The target is a DUF982 domain-containing protein from Rhizobiaceae. Its binding site is a largely helical surface, with a patch of hydrophobic side chains and several charged ones nearby, and the binder is a nanobody (VHH). All structures and binding effects described here are computed, and none has been measured.

Target sequence: MIDRRAELGLWIPRLETILISRGVLSDDGELVAQVGSRFPKDVEDALDGFIENPIELMGLLKICRDACDGRPLSPAVLMAAHLMTREVLQALEAAGAIDFKH

Starting nanobody: ELQLVESGGGLVQAGGSLTVSCAASGFTFSKSIMHWSRQAPGKERELVATILRSGDTNYADTVKGRFTISRDNAKNTLYLQMNSLKPEDTAMYYCARLSLFSIIFGYWGQGTQVTVSG

Predicted complex (target, then binder):
């Protein structure tokens, strides 16, 4: 059996670190004011429409933080949040390995 | 006008196999994570299989090793191959695009009934 809450506990600090480094989140875990309704280009390109805007990303993070805090979530919501976070993390980590600075 | 139309359900004996399919329109299918969910009478909806944009798949423990999700991006069609069916697999099967809205608010199509007897 996959322990989705435990994996999220490992993944969320990594994801937050990446999002801070890419200028999406401030150190306190909130959206940087300059982001507004659109991601920075490198983040937008990496996500490729899977997460359409920063508001949707913050909704996902809220659910994931609830999961890490042991708050009740339906099994379907927990599975969806786990899979979506894995996809986001994989996309952002792969983009960090590829240099598109032109 | 997002549309998802499931088909291929039916009655099958325990141990048998069945493939259900889903025709999708109204969104960019190839850029979407797709999933199959099921709901039996009196039970909560269960997320049974997902397929990522990359083609990577994930399954609920209850169906792992027996079910295979696949997609044909040229035909905007999602498939679920179900093998070694059990009576507890009896449910209405729904396809959807994976999103917070689809999971939290329960947007799904009409579904296709799978009934496993015996």
């Amino acid at each position: 059996m996959i322990d989705r809450r435990a994996e999220l506990g490992l993944w969320i600090p990594r994801l937050e670190t990446i999002l801070i480094s890419r200028g999406v989140l401030s150190d306190d875990g909130e959206l940087v004011a300059q982001v507004g309704s659109r991601f920075p280009k490198d983040v937008e390109d990496a996500l490729d429409g899977f997460i359409e805007n920063p508001i949707e990303l913050m909704g996902l993070l809220k659910i994931c933080r609830d999961a890490c805090d042991g708050r009740p979530l339906s099994p379907a919501v927990l599975m969806a949040a786990h899979l979506m976070t894995r996809e986001v993390l994989q996309a952002l980590e792969a983009a960090g390995a590829i240099d598109f600075k032109h | 006008e997002l549309q998802l139309v499931e088909s291929g359900g039916g009655l099958v004996q325990a141990g048998g196999s069945l493939t259900v399919s889903c025709a999708a329109s109204g969104f960019t299918f190839s850029k979407s994570i797709m999933h199959w969910s099921r709901q039996a009478p009196g039970k909560e909806r269960e997320l049974v299989a997902t397929i990522l944009r990359s083609g990577d798949t994930n399954y609920a423990d209850t169906v792992k090793g027996r079910f295979t999700i696949s997609r044909d991006n040229a035909k905007n069609t999602l498939y679920l191959q179900m093998n070694s069916l059990k009576p507890e697999d009896t449910a209405m099967y729904y396809c959807a695009r994976l999103s917070l809205f689809s999971i939290i608010f329960g947007y799904w199509g009409q579904g296709t009934q799978v009934t496993v007897s015996g």

Residues are numbered sequentially along each chain, without an antibody numbering scheme. In the starting binder's CDR1, Lys31 forms a salt bridge with target Asp48, and Ile33 rests against target Phe50 and Glu87. In CDR2, Thr50 and Asn58 meet target Leu83, while Arg53 pairs with target Glu87, touches target Phe50 and hydrogen-bonds to the backbone of target Leu47. The binder's own Leu47, in the framework, lies against target Met79. From CDR3, Leu98, Leu100 and Ile103 cover helical surface that includes target Val77, Ala80 and Met84.

Each variant is made from the best design so far, called the template, and compared with it.

What does I33Y do in CDR1?

It leaves predicted binding about the same, so the template stays. Tyrosine meets target Phe50 and Glu87 just as isoleucine does. Elsewhere, binder Arg53 switches its salt bridge from target Glu87 to Asp48, and binder Leu47 reaches target Ala80. The ring seems to be accommodated without net benefit.

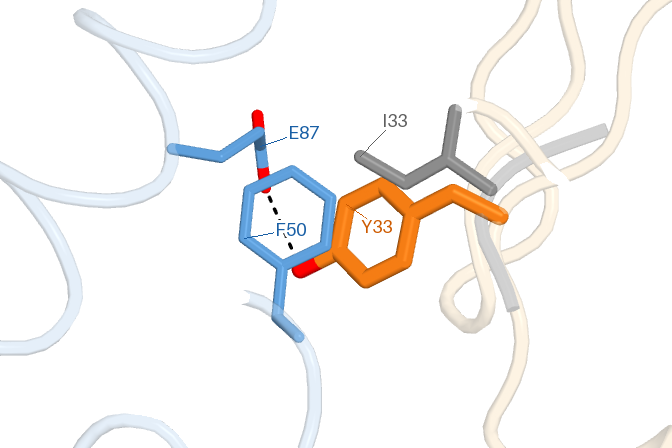
I33Y is shown with the old side chain in gray, the new one in orange, and target Phe50 and Glu87 in blue. These views use one predicted model apiece and draw its polar contacts as dashes; the discussion ignores those that don't recur across predictions.

How does I103L, in CDR3, compare?

This variant is level with the template in silico and is not kept. Binder Ile103 sits against target Val77 and Ala80, whereas leucine, which branches one carbon farther from the backbone, only grazes target Ala76 and Ala80. The looser fit has no evident cost here.

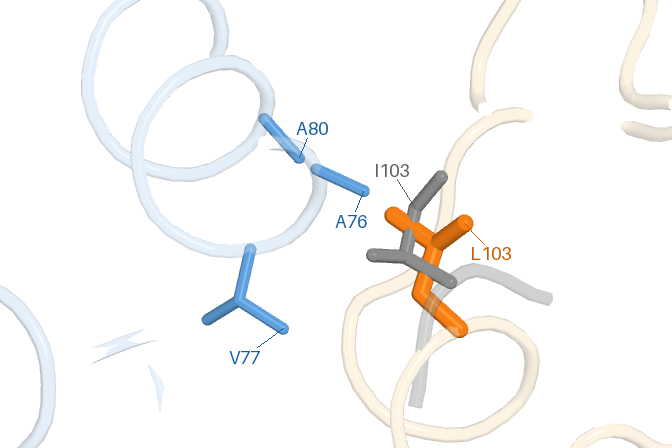
I103L is shown beside target Ala76, Val77 and Ala80.

What happens when F101Y adds a hydroxyl to a CDR3 ring?

The replacement is computed to be neutral, and Phe101 remains. Neither ring keeps a lasting contact with the target, so the hydroxyl presumably has no partner there.

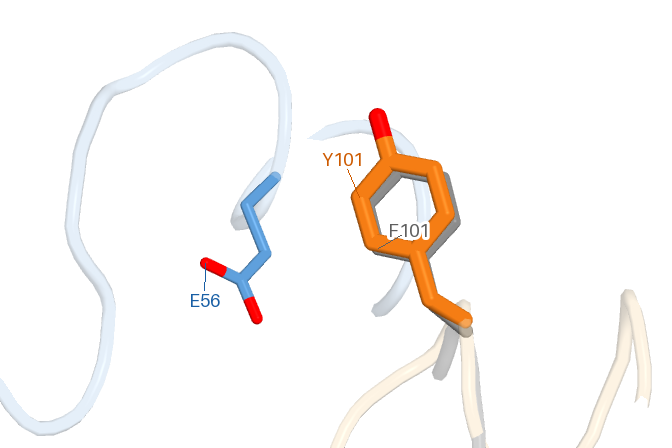
F101Y appears with target Glu56.

Does D56E, which lengthens an acidic side chain in CDR2, make a difference?

Binding is expected to be much the same, and the template is retained. Binder Asp56 has no stable contact with the target, while the longer glutamate forms a salt bridge with target Arg86. The attraction may be offset by the cost of stripping water from the charges and restraining a flexible side chain.

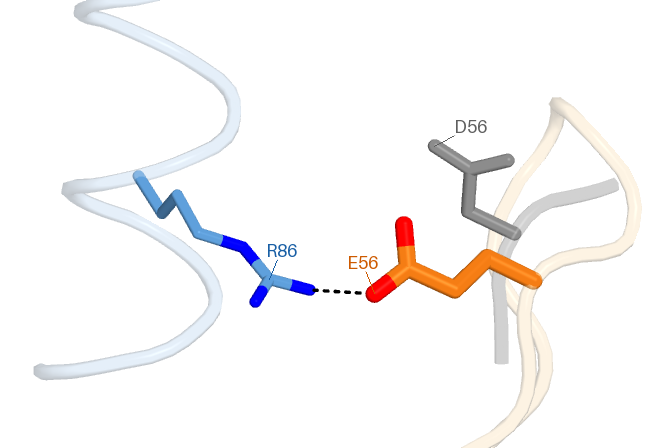
D56E is drawn with target Arg86.

How does tryptophan fare in CDR3, as I103W?

It underperforms in silico and is dropped. Binder Ile103 fits against target Val77 and Ala80, but the tryptophan variant cannot be placed reliably on the target. The indole may be too bulky for this spot, though there are no dependable contacts to confirm that.

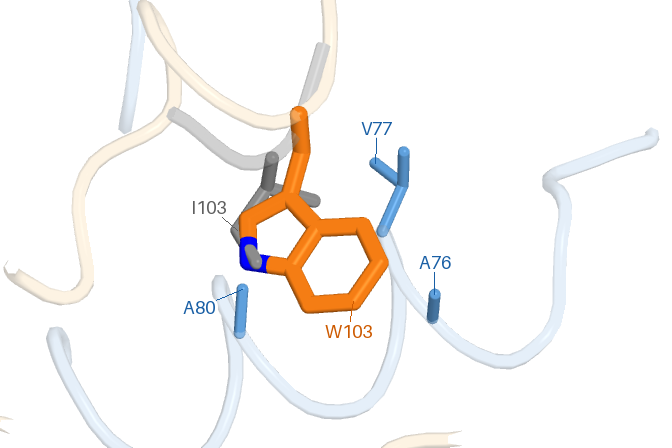
I103W is shown with target Ala76, Val77 and Ala80.

What follows when N58D turns a CDR2 amide into an acid?

The replacement is predicted to boost binding, and this variant becomes the template. Binder Asp58 keeps the contact with target Leu83 and adds a salt bridge to target Arg4. Target Arg86 also gains two binder partners, lying against Leu52 and pairing with Asp56. A negative charge plausibly suits the two arginines, although the gain cannot be assigned to any one contact.

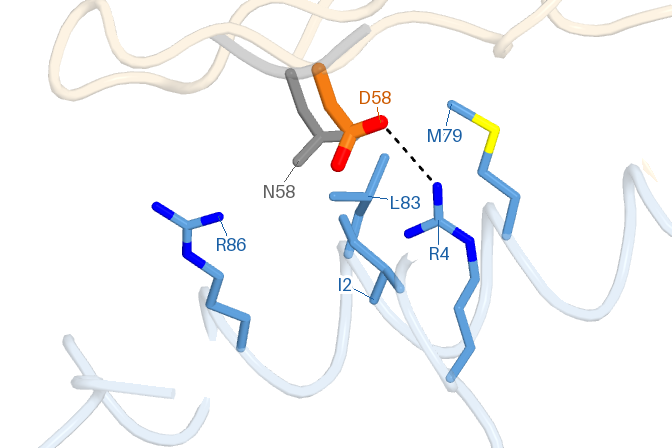
N58D appears among target Ile2, Arg4, Met79, Leu83 and Arg86.

What is the effect of shortening a CDR3 side chain with L98V?

The variant is expected to be a weaker binder, so Leu98 stays. Valine still touches target Ala80 and Met84, but binder Asp58 loses contact with target Leu83. The shorter side chain probably fills this hydrophobic area less well and may shift how the nanobody sits.

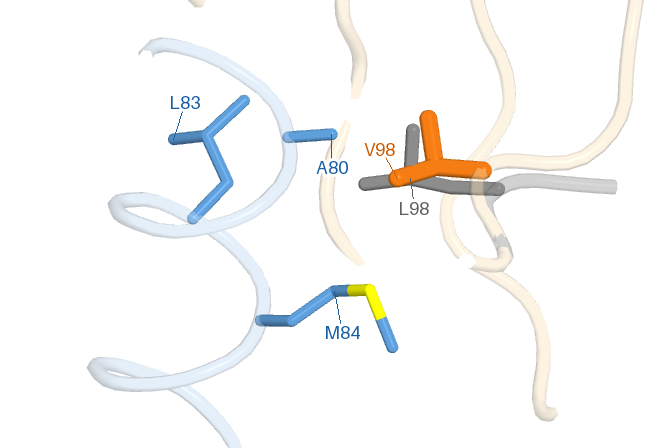
L98V is shown against target Ala80, Leu83 and Met84.

How does the design respond to a positive charge in CDR1, from I33K?

This is computed to be unfavorable and is not carried forward. Binder Ile33 lies against target Phe50 and Glu87, while the lysine variant has no trustworthy binding geometry. Although lysine could in principle pair with that glutamate, burying a charge here, near where binder Arg53 also meets the target, may cost more than it returns.

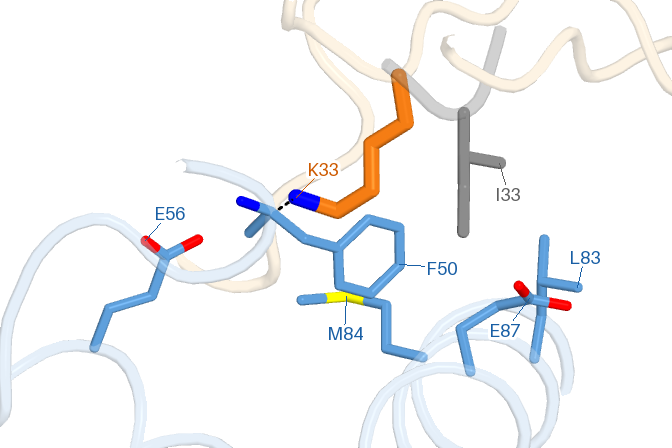
I33K is drawn with target Phe50, Glu56, Leu83, Met84 and Glu87.

What does I103L do now that the template carries N58D?

This time it is predicted to diminish binding, and Ile103 is kept. Isoleucine here touches target Ala76, Val77 and Ala80, while leucine holds only the alanines. Losing target Val77 may contribute, but the earlier, neutral I103L variant lacks that contact too, so the contacts do not fully explain the difference.

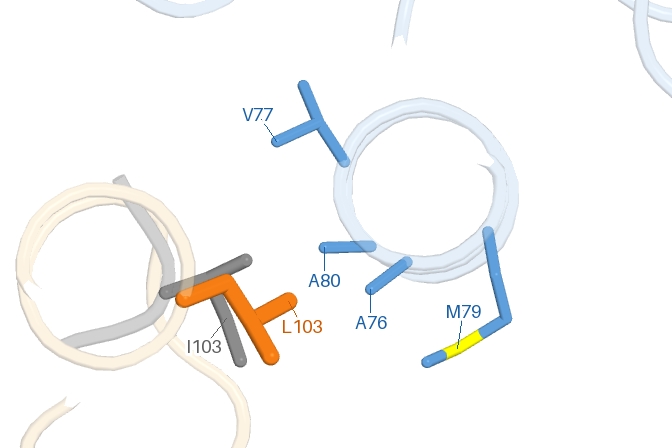
I103L appears beside target Ala76, Val77, Met79 and Ala80.

What comes of placing an aromatic ring in CDR2 with L52F?

The variant outperforms the template in silico and takes its place, carrying N58D along. Binder Leu52 touches only target Arg86, whereas phenylalanine spreads across target Leu83, Arg86 and Glu87. Binder Leu98 also gains contact with target Leu83. The broad ring likely suits a helix face formed by a leucine and the carbon stems of two charged side chains.

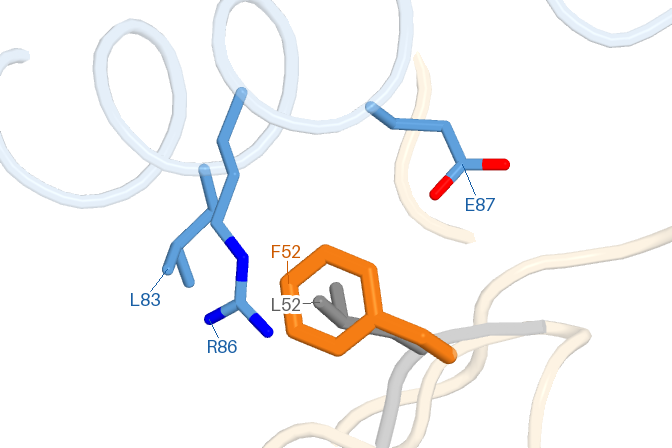
L52F is shown with target Leu83, Arg86 and Glu87.

Does it matter if D56N removes a charge from CDR2?

Computed binding hardly moves, and the template keeps Asp56. Asparagine gives up the salt bridge to target Arg86 and finds no steady substitute. Binder Phe52, Asp61 and Leu98 lose contact with target Arg86, Met1 and Leu83, respectively, while binder Leu100 gains target Leu60. As with D56E, a salt bridge from this position seems to count for little.

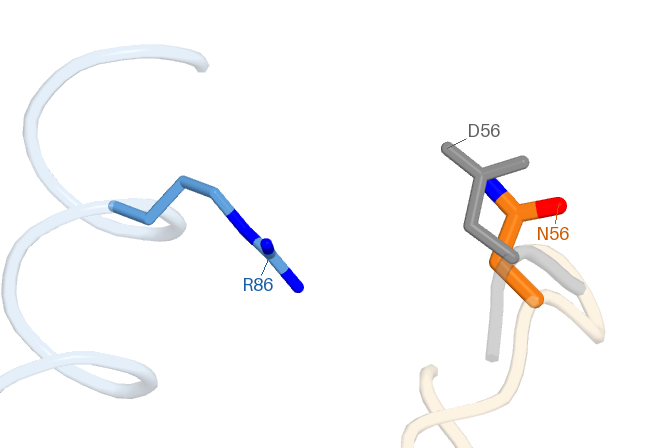
D56N is drawn beside target Arg86.

What about T50I, which exchanges a small polar CDR2 residue for a larger hydrophobic one?

It is predicted to diminish binding sharply and is discarded. Binder Thr50 rests on target Leu83, but with isoleucine no convincing arrangement of the complex emerges. There may be too little room, or the threonine hydroxyl may support the nanobody's local structure. This variant alone cannot separate those explanations.

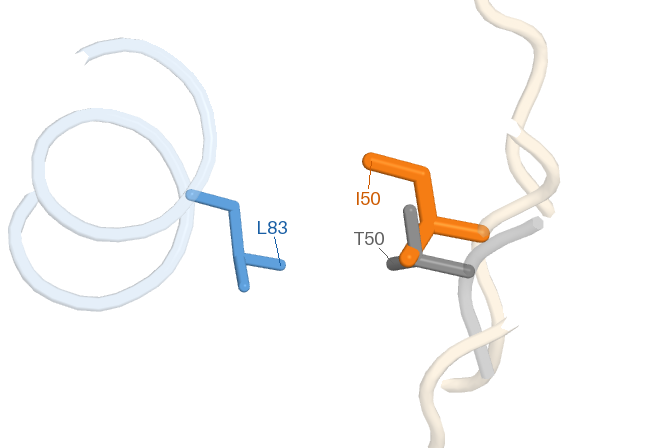
T50I appears with target Leu83.

How does the flexible side chain of I33M behave in CDR1?

It performs about as well as the template in silico and is not adopted. Methionine preserves the contacts with target Phe50 and Glu87 and extends to target Leu83, while binder Asp61 loses target Met1. Touching another residue does not necessarily make a better design.

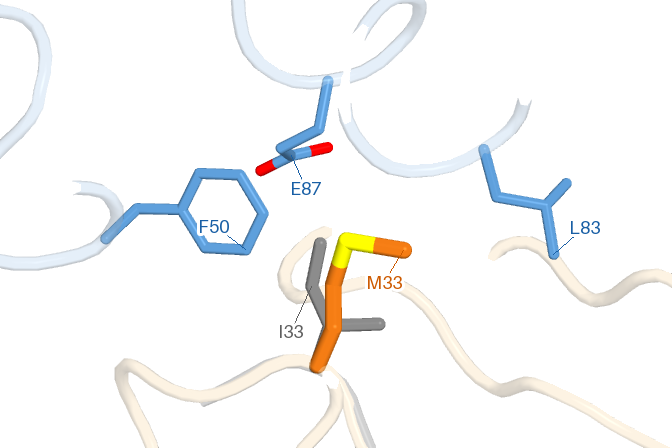
I33M is shown beside target Phe50, Leu83 and Glu87.

And what if I33V trims the same position by one carbon?

This variant is expected to be a stronger binder, and I33V joins N58D and L52F in the template. Valine touches target Phe50 and Glu87 just as isoleucine does, so the contacts do not explain the gain. A subtly easier fit is possible, but simple crowding is doubtful, because the larger tyrosine and the longer methionine are both tolerated.

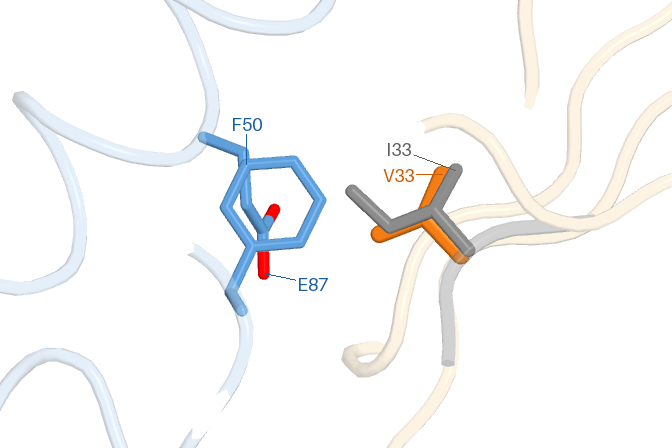
I33V is drawn with target Phe50 and Glu87.

What happens when L98G removes a CDR3 side chain altogether?

The replacement is computed to be highly unfavorable, and the template stands. Binder Leu98 spans target Ala80, Leu83 and Met84, whereas the glycine variant's position on the target is uncertain. Glycine probably leaves a gap over this hydrophobic patch and may also loosen the loop.

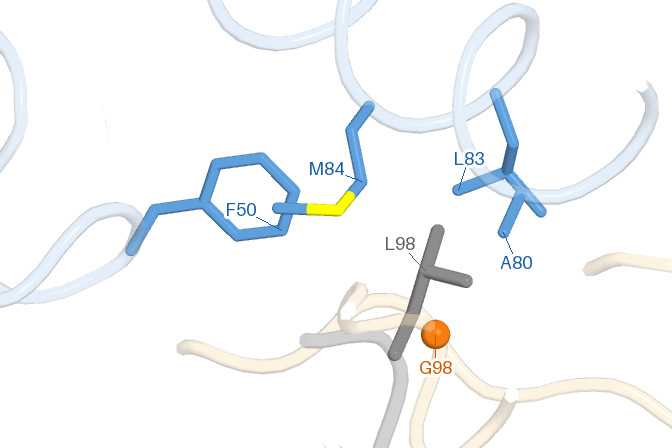
L98G appears with target Phe50, Ala80, Leu83 and Met84.

What does another acidic residue in CDR2, from T57D, bring?

No appreciable change in binding is predicted, so Thr57 stays. Threonine and aspartate both merely brush target Arg86. The added charge is apparently not positioned to form a salt bridge.

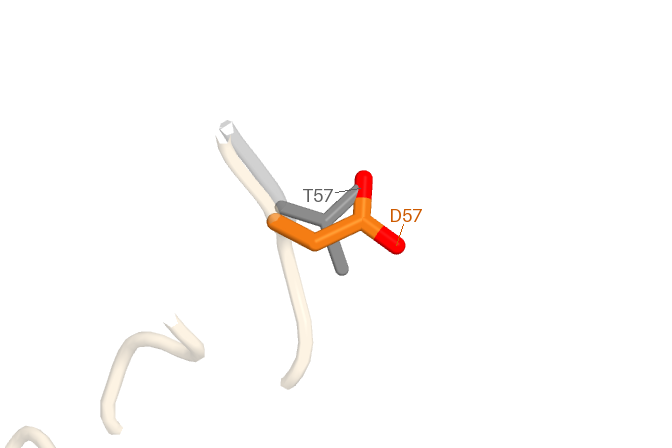
T57D is shown alone, with no target residue near enough to be drawn.

How does a small, uncharged residue do in CDR2, as D58S?

It roughly matches the template in silico, and Asp58 is retained. Aspartate pairs with target Arg4 and lies against target Leu83, while serine only skims target Met79 and Leu83. Despite the earlier gain from N58D, that salt bridge looks dispensable here, perhaps because binder Phe52 and Val33 now help to seat the nanobody.

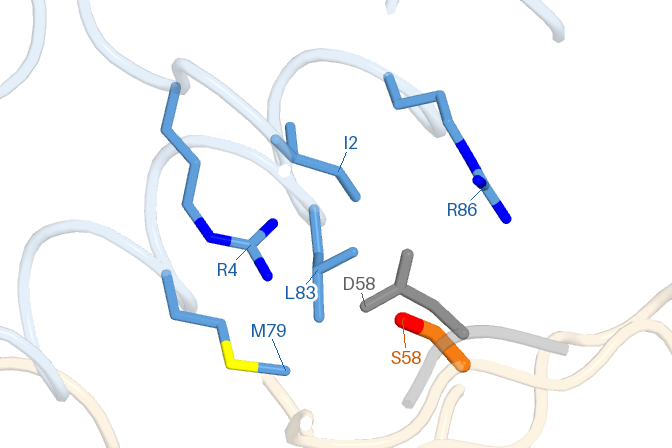
D58S is drawn among target Ile2, Arg4, Met79, Leu83 and Arg86.

What is the result of enlarging a CDR3 side chain with L98F?

The variant underperforms by a wide margin in silico and is set aside. Phenylalanine keeps the contacts with target Ala80, Leu83 and Met84 and adds target Phe50. However, binder Lys31, Val33 and Thr50 lose their close packing against target Asp48, Glu87 and Leu83, respectively. The ring seems to wedge the surrounding interface apart.

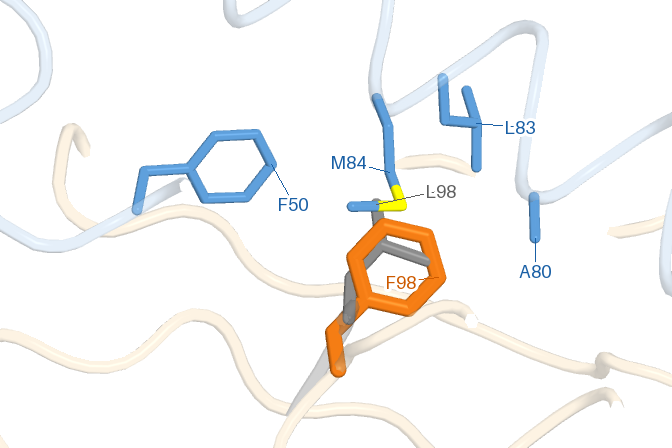
L98F is shown against target Phe50, Ala80, Leu83 and Met84.

Which design is best overall?

It is the nanobody carrying I33V, L52F and N58D. It far outperforms the starting design in silico, although its modelled interface is only moderately certain.

Final sequence: ELQLVESGGGLVQAGGSLTVSCAASGFTFSKSVMHWSRQAPGKERELVATIFRSGDTDYADTVKGRFTISRDNAKNTLYLQMNSLKPEDTAMYYCARLSLFSIIFGYWGQGTQVTVSG

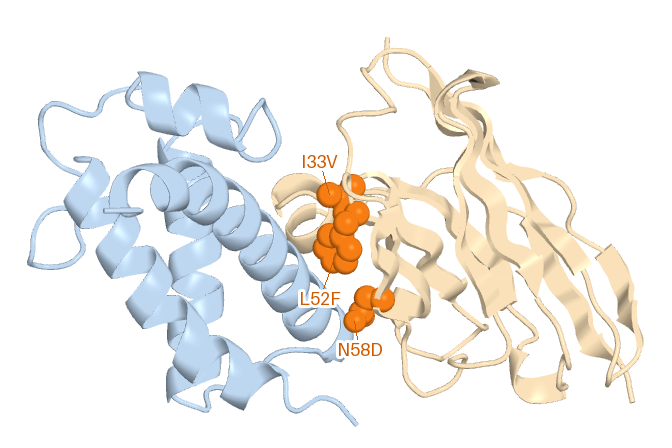
The whole final complex is shown with the target in pale blue, the binder in pale orange, and the I33V, L52F and N58D side chains as orange spheres.

What does this target want from a binder?

The predictions favor closely sized side chains over the helical patch of target Val77, Ala80, Leu83 and Met84. Binder position 98 does best with leucine, since the smaller and larger residues tried all fall behind. Position 103 favors isoleucine, and position 50 favors threonine over isoleucine. Beside this core, the models prefer phenylalanine at binder position 52, across target Leu83, Arg86 and Glu87, and valine at binder position 33, against target Phe50 and Glu87.

Aspartate is favored over asparagine at binder position 58, though serine does about as well in the final design. Changes at binder positions 56, 57 and 101 have little computed effect, even when a salt bridge is made or broken. Binder Lys31, Leu47, Arg53 and Leu100 contact the target in both the starting and final models, but their preferences are untested. The predictions argue against lysine at binder position 33, isoleucine at 50, tryptophan or leucine at 103, and resizing Leu98, especially to glycine or phenylalanine.